Student: The target is a DUF222 domain-containing protein, and the site is its N-terminal strand together with the helical surface beside it.

Target sequence: MEVRRPKVLDTHPGEEIVAWAREQLAIAQSILDNPGGGLLFATQTIGQVRSGLAERDATRWREVVELLDRAEDASVHREFGVARKLLDEAAAKVV

Starting nanobody: QVQLQESGGGLVQAGGSLRLSCTTSGRISSIKLVSWFRQAPGEEREFVGAILVSSGITIYADSVKGRFTISRDNAKNTFYLQMNSLKTEDTAVYYCAAGETYDIPAPEGYDYWGQGTQVTVSS

The predicted pose of the binder on its target:
Amino acid sequence: MEVRRPKVLDTHPGEEIVAWAREQLAIAQSILDNPGGGLLFATQTIGQVRSGLAERDATRWREVVELLDRAEDASVHREFGVARKLLDEAAAKVV
Amino acid sequence: QVQLQESGGGLVQAGGSLRLSCTTSGRISSIKLVSWFRQAPGEEREFVGAILVSSGITIYADSVKGRFTISRDNAKNTFYLQMNSLKTEDTAVYYCAAGETYDIPAPEGYDYWGQGTQVTVSS
């Protein structure tokens, strides 16, 4: 499978990225609860949020980016319980 | 209910390009995935690519890697399949499908289908 991710900075200016990130993390959480064929989308969604927040403000989002990096890795290795817990922790910090 | 209608199919020479459109109508707010499938005579429907509606993330089958692009218009009711560097093996009926779930490679995971549009690539 070939994957392409649009750049977040061009589409979600200012604080709109916070609402966007929360929405995307909810999608990833939903997929990880029942991955099926959607695992690739979950992994890529986590990566898109991680990279988007880091590009916007790496200092503000440092803890979230670190949690999402670990969640992305856990998802790739099919450790869904670990990934889901890390996503929950990250989502609670997107304020 | 959601209705899908494909358009843009036709005859094109190998190496050429073609853009397919999938126009959506009805209660489209529930749609999470839009995908393109294709079916050659005597074969099963083959996944081509999908777009995750909320994020714009796209994925593609390896058979079309680097050649096809899925996008959505600004009005958000039309999805496109841009097909470049077409090969004779791309000849098929192309379908758009919309799903309320995230199960992308299986045709059974899509709730709504268009009628299809024929693409014929000549050598």
């Amino acid at each position: 499978m070939e994957v392409r991710r649009p750049k977040v900075l061009d589409t979600h200016p200012g604080e709109e990225i916070v609402a966007w990130a929360r929405e995307q993390l909810a999608i990833a959480q939903s997929i990880l609860d029942n991955p099926g064929g959607g695992l690739l989308f979950a992994t890529q969604t986590i990566g898109q949020v991680r990279s988007g927040l880091a590009e916007r403000d790496a200092t503000r989002w440092r803890e979230v980016v670190e949690l999402l990096d670990r969640a992305e890795d856990a998802s790739v290795h099919r450790e869904f319980g670990v990934a889901r817990k890390l996503l929950d922790e990250a989502a609670a910090k997107v304020v | 209910q959601v209705q899908l209608q494909e358009s843009g199919g036709g005859l094109v020479q190998a190496g050429g390009s073609l853009r397919l459109s999938c126009t959506t109508s009805g209660r489209i707010s529930s749609i999470k995935l839009v995908s393109w499938f294709r079916q050659a005579p005597g074969e099963e429907r083959e996944f081509v690519g999908a777009i995750l509606v909320s994020s714009g993330i796209t994925i593609y089958a390896d058979s079309v890697k680097g050649r096809f692009t899925i996008s959505r218009d600004n009005a958000k009711n039309t999805f496109y399949l841009q097909m470049n560097s077409l090969k004779t093996e791309d000849t098929a009926v192309y379908y758009c499908a919309a799903g309320e779930t995230y199960d992308i490679p299986a045709p059974e995971g899509y709730d709504y289908w268009g009628q299809g549009t024929q693409v014929t690539v000549s050598s």

How do they meet?

Tutor: Every structure and outcome here is computed, and none comes from a binding experiment. With each chain numbered sequentially, binder T58 and Y60 pair backbones with target R4 and E2. Binder L33, L52, I57, I59 and I104 surround target F41, while binder Y102 rests on target I27 and I31.

Student: What does the binder change S55N do?

Tutor: This mutant is predicted to bind far better and becomes the running best. Serine, in CDR2, only grazes target P6, Q24 and Q48. Asparagine hydrogen-bonds to Q24 and T45, lies against Q24 and Q48, and bonds to Q48 through its backbone. Its longer amide probably reaches polar partners that serine cannot.

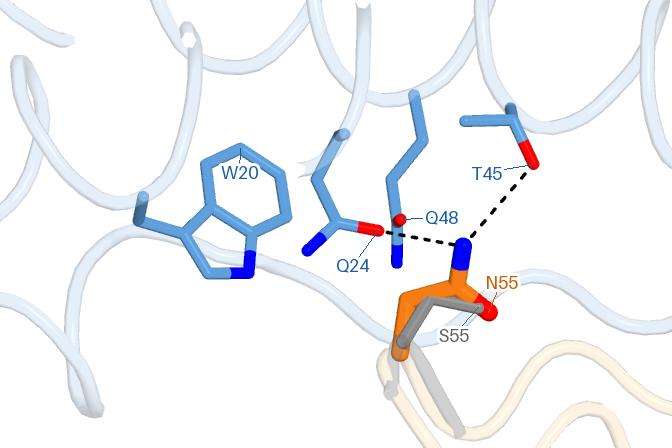
S55N, with the old side chain gray, the new one orange, and target W20, Q24, T45 and Q48 blue. The close-ups each come from a single predicted structure, whose polar contacts are dashed; the text goes by what most predictions agree on, which may be fewer bonds.

Student: With N55 kept, how does I57Q fare?

Tutor: It is predicted to bind far worse, with no reliable placement on the target. This CDR2 isoleucine nestles among target R5, F41, Q44, T45 and Q48, and a flexible, polar glutamine likely fills that space poorly.

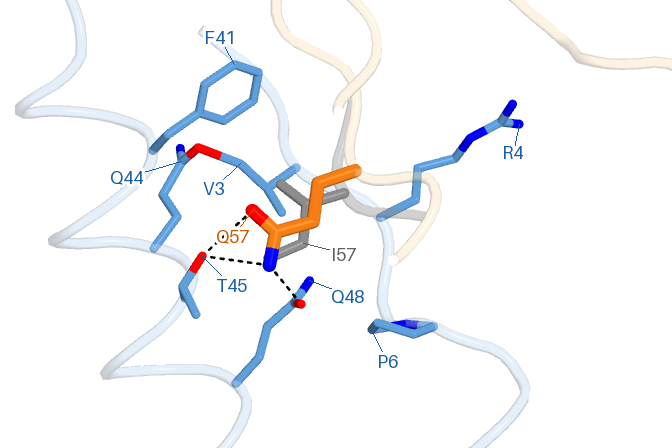
I57Q near target F41, Q44, T45 and Q48.

Student: And G56D, between those positions?

Tutor: Predicted binding is worse. Both residues just brush target R4 and P6. Binder N55 gains a hydrogen bond to target Q48, but binder I57 loses contact with target T45, so aspartate may unsettle the loop.

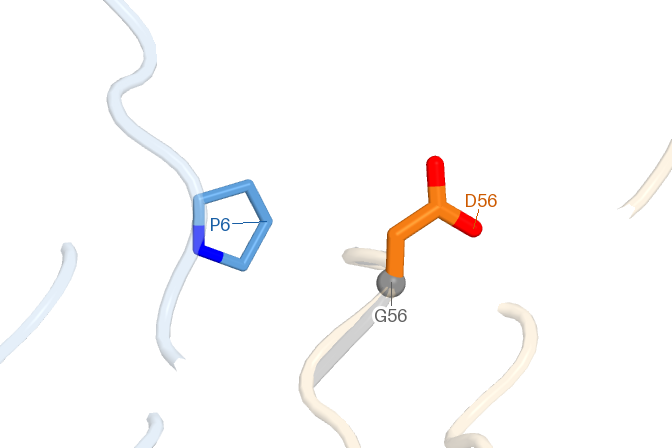
G56D beside target P6.

Student: What about S54A in the same loop?

Tutor: The mutant is predicted to bind worse. Serine hydrogen-bonds to target Q24, whereas alanine merely skims Q24 and I27. The missing hydroxyl is the likely cost.

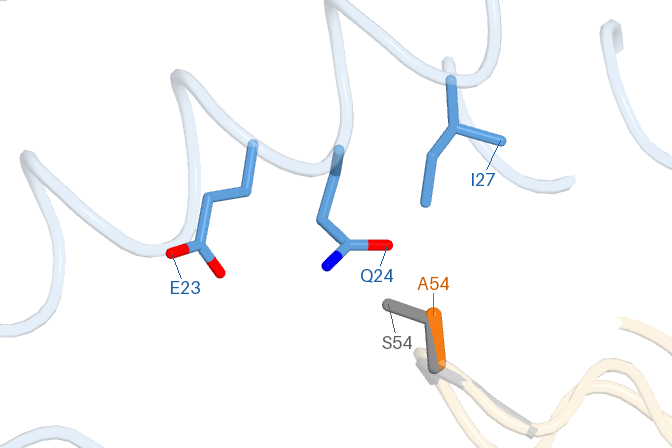
S54A near target E23, Q24 and I27.

Student: How does N55Y compare?

Tutor: Far worse predicted binding follows, and no dependable complex emerges. A bulky ring presumably cannot reproduce asparagine's bridge between target Q24 and T45.

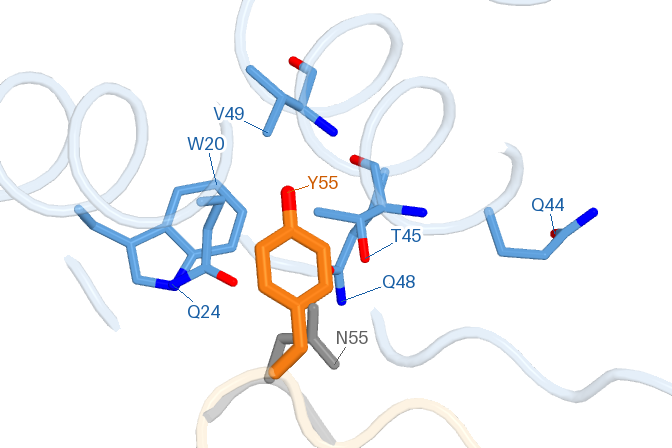
N55Y laid onto the earlier design's pose, near target W20, Q24, T45 and Q48.

Student: What happens with T58D?

Tutor: It is predicted to bind much worse, and its placement is uncertain. This CDR2 threonine pairs backbones with target R4. Aspartate could attract arginine, but it favors strand geometry less than threonine does, which may matter more.

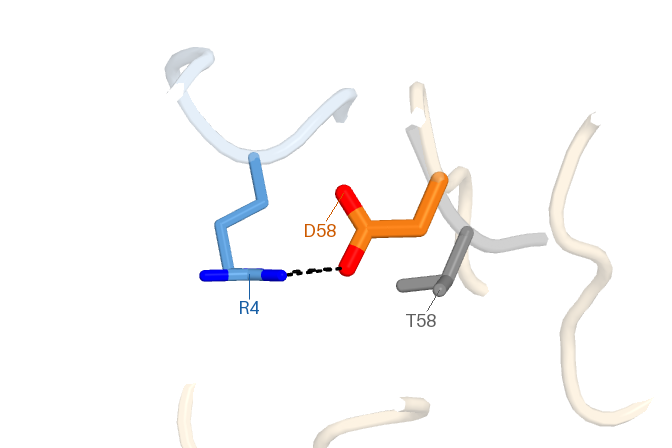
T58D beside target R4.

Student: And L33G, in CDR1?

Tutor: That mutant is predicted to bind worse. Leucine leans on target F41, while glycine makes no lasting contact. Binder S54 gains a backbone hydrogen bond to target Q24, but binder I57 leaves target T45. Removing hydrophobic cover from F41 probably accounts for the decline.

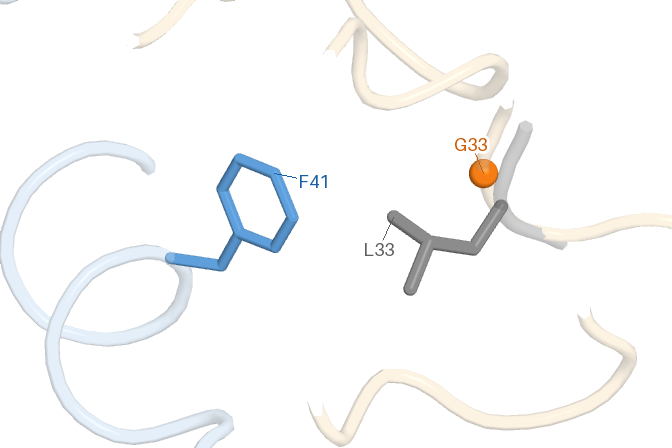
L33G beside target F41.

Student: What does I104F do in CDR3?

Tutor: It is predicted to bind better, and joins S55N in the running best. Isoleucine touches only target F41, but phenylalanine also reaches M1, G37 and L40, and binder P105 now meets target M1. The broad ring seems to suit this largely nonpolar patch.

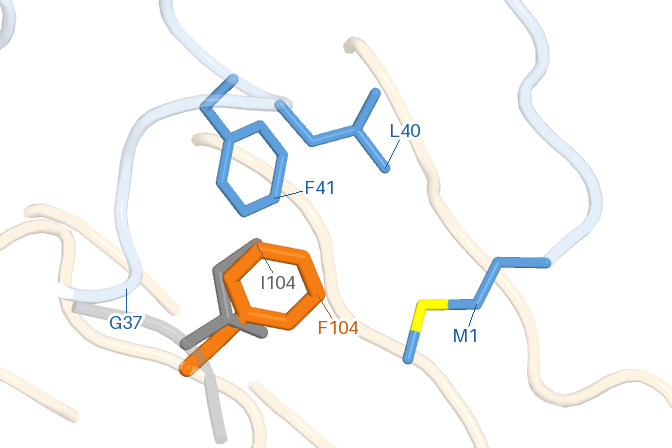
I104F among target M1, G37, L40 and F41.

Student: On that background, what about I57N?

Tutor: Binding is predicted to be far worse. Asparagine keeps contact with target F41 and hydrogen-bonds to T45 and Q48, but gives up isoleucine's wider packing. Binder Y102 and F104 gain contacts with target G38, while binder F47 leaves target M1, and binder S54 and N55 lose hydrogen bonds to target Q24 and Q48, respectively. The new bonds apparently cannot replace a snug hydrophobic fit.

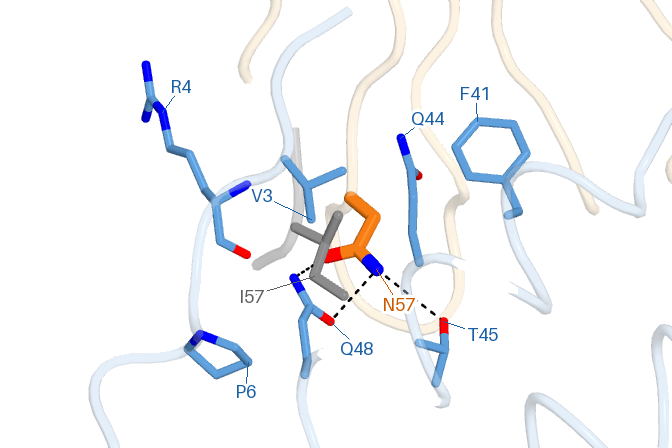
I57N near target F41, Q44, T45 and Q48.

Student: And N55Q?

Tutor: This mutant is predicted to bind far worse, with no trustworthy pose. Glutamine keeps the amide, but its extra methylene may carry that group out of register with target Q24 and T45.

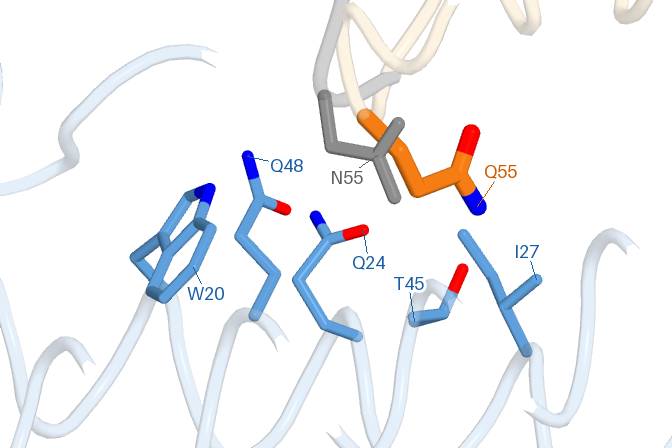
N55Q laid onto the earlier design's pose, near target Q24, T45 and Q48.

Student: How does L52I fare in CDR2?

Tutor: It is predicted to bind much worse. Either isomer touches target F41, but with isoleucine, binder A50 and I57 both lose contact with that ring. Branching closer to the backbone may distort the surrounding cluster.

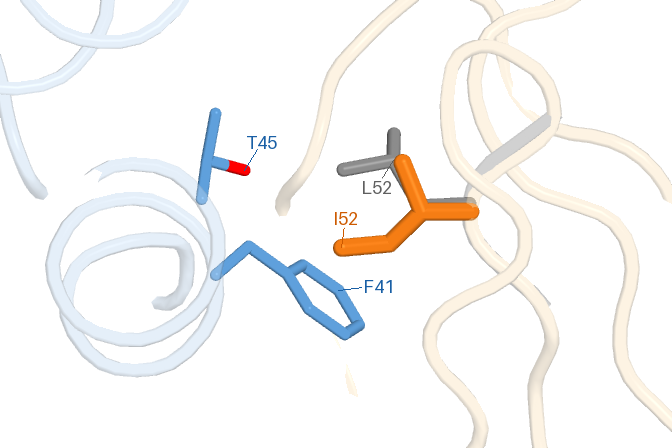
L52I near target F41 and T45.

Student: What about I59V?

Tutor: Predicted binding is about the same, so the running best keeps isoleucine. Both CDR2 residues contact target M1, V3, L40 and F41. Binder A50 loses contact with F41, yet the shorter side chain appears sufficient.

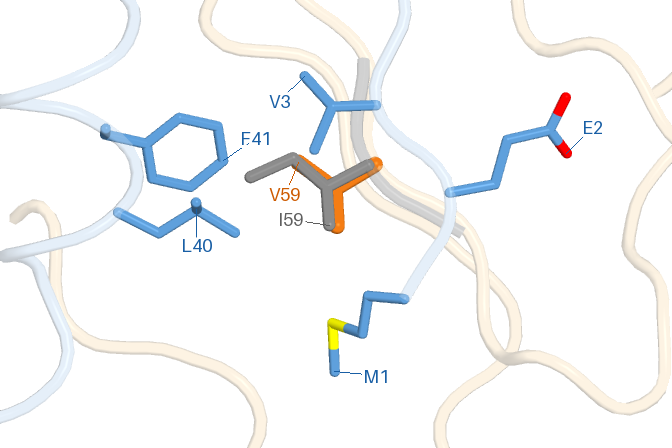
I59V among target M1, V3, L40 and F41.

Student: And N55L?

Tutor: With leucine, the nanobody is predicted to bind far worse and has no convincing docked position. Leucine resembles asparagine in shape, but its side chain cannot hydrogen-bond to target Q24 or T45, suggesting that polarity matters along with size.

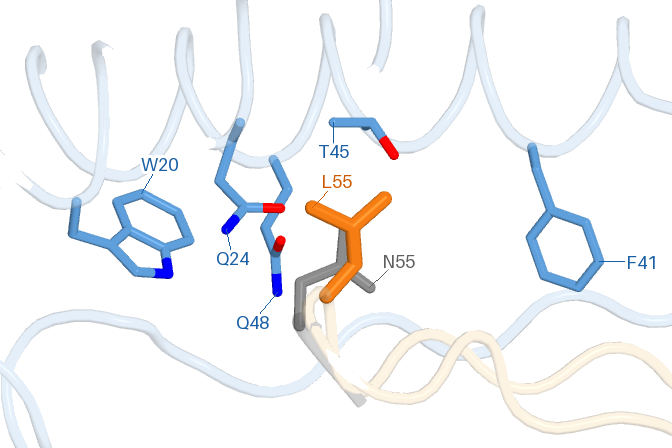
N55L laid onto the earlier design's pose, near target Q24, T45 and Q48.

Student: What does Y102W do in CDR3?

Tutor: It is predicted to bind worse. Tryptophan keeps tyrosine's contacts with target I27 and I31 and adds S30, while binder S54 and N55 gain hydrogen bonds to target Q24 and Q48, respectively. These contacts do not explain the decline.

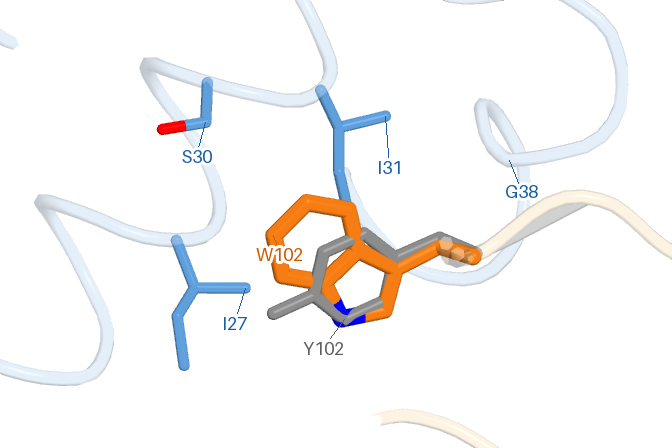
Y102W near target I27, S30, I31 and G38.

Student: How about I57W?

Tutor: Predicted binding is far worse, and the arrangement of the complex is unclear. Tryptophan is hydrophobic, but probably too large for isoleucine's niche between target R5 and the helix carrying F41.

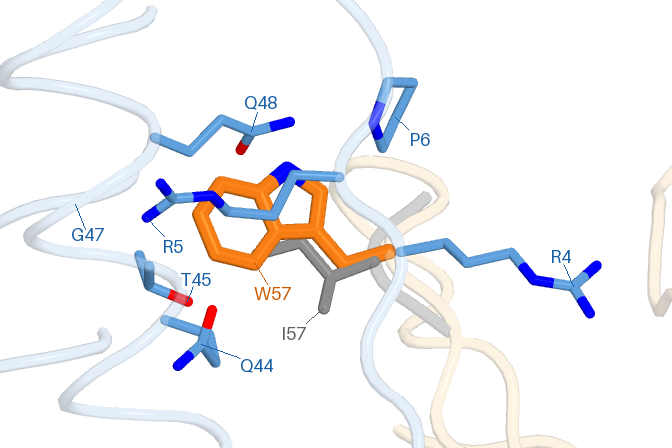
I57W laid onto the earlier design's pose, near target R5, Q44, T45 and Q48.

Student: And P105K, in CDR3?

Tutor: This mutant is predicted to bind better and becomes the running best. Lysine touches target M1, as proline does. Binder D103 trades its hydrogen bond to target G37 for packing, and binder I59 loses target V3. The contacts offer no clear reason, though removing proline's constraint might let the loop settle.

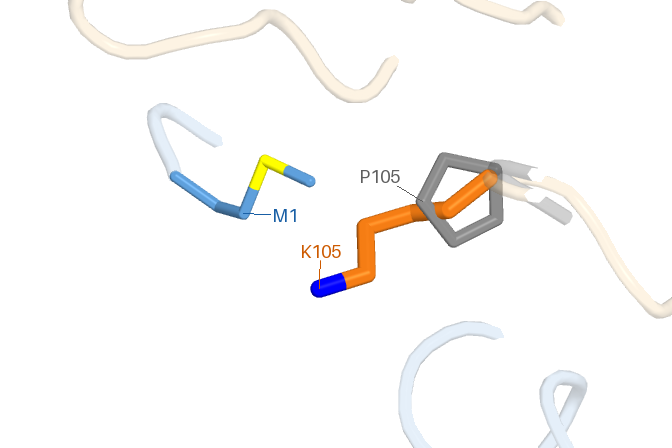
P105K beside target M1.

Student: With K105 in place, what does F104L do?

Tutor: It is predicted to bind far worse. Leucine keeps target F41 and forms a backbone hydrogen bond with G37, but loses the ring's packing against M1, G37 and L40. Binder A50 and N55 also lose packing against target F41 and Q24, respectively. Like isoleucine, leucine seems too small to cover this patch.

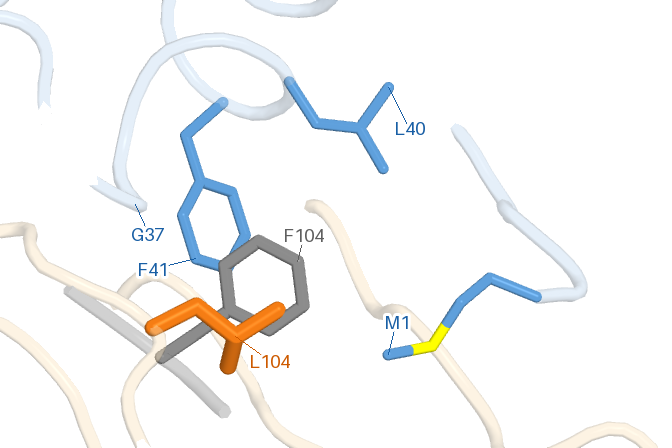
F104L among target M1, G37, L40 and F41.

Student: What about G56A?

Tutor: It is predicted to bind about as well, so glycine stays. Both make only glancing contact with target R4 and P6, though binder N55 stops packing against target Q24. This CDR2 position apparently accepts a methyl group more readily than the larger, charged aspartate.

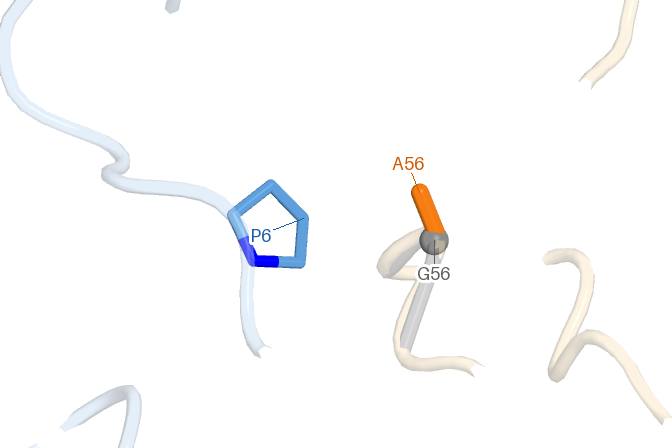
G56A beside target P6.

Student: Which design is best overall?

Tutor: S55N/I104F/P105K, which is predicted to bind far better than the start and has a confidently modelled interface.

Its sequence: QVQLQESGGGLVQAGGSLRLSCTTSGRISSIKLVSWFRQAPGEEREFVGAILVSNGITIYADSVKGRFTISRDNAKNTFYLQMNSLKTEDTAVYYCAAGETYDFKAPEGYDYWGQGTQVTVSS

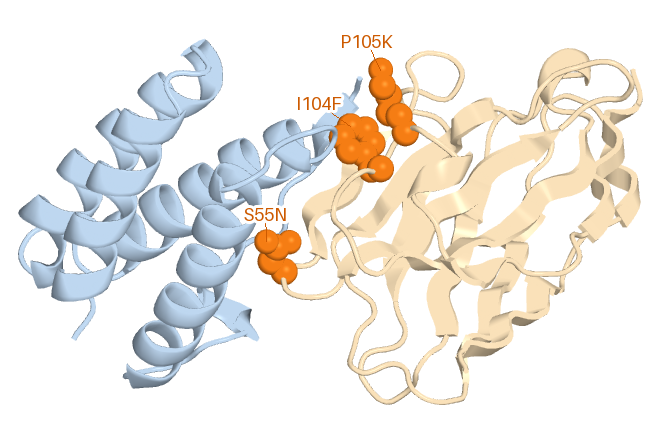
The whole final complex, with the target pale blue, the binder pale orange, and side chains that differ from the start as orange spheres.

Student: So what does this target want from a binder?

Tutor: The predictions favor a closely fitted hydrophobic cluster around target F41: leucines at binder positions 33 and 52, isoleucine at 57, isoleucine or valine at 59, and phenylalanine at 104 extending to target M1, G37 and L40. Beside it, they favor short polar side chains, with binder S54 and N55 bonding to the patch formed by target Q24, T45 and Q48. Binder T58 and Y60 pair with the target's N-terminal strand, supported by nearby framework residues. In CDR3, tyrosine is preferred to tryptophan at 102, and lysine to proline at 105.

On the binder, the predictions argue against polar or oversized residues at 57, longer or nonpolar ones at 55, aspartate at 56 or 58, shifted branching at 52, and trimming 33, 54 or 104. A side chain's fit with its neighbors appears to matter more than simply adding contacts.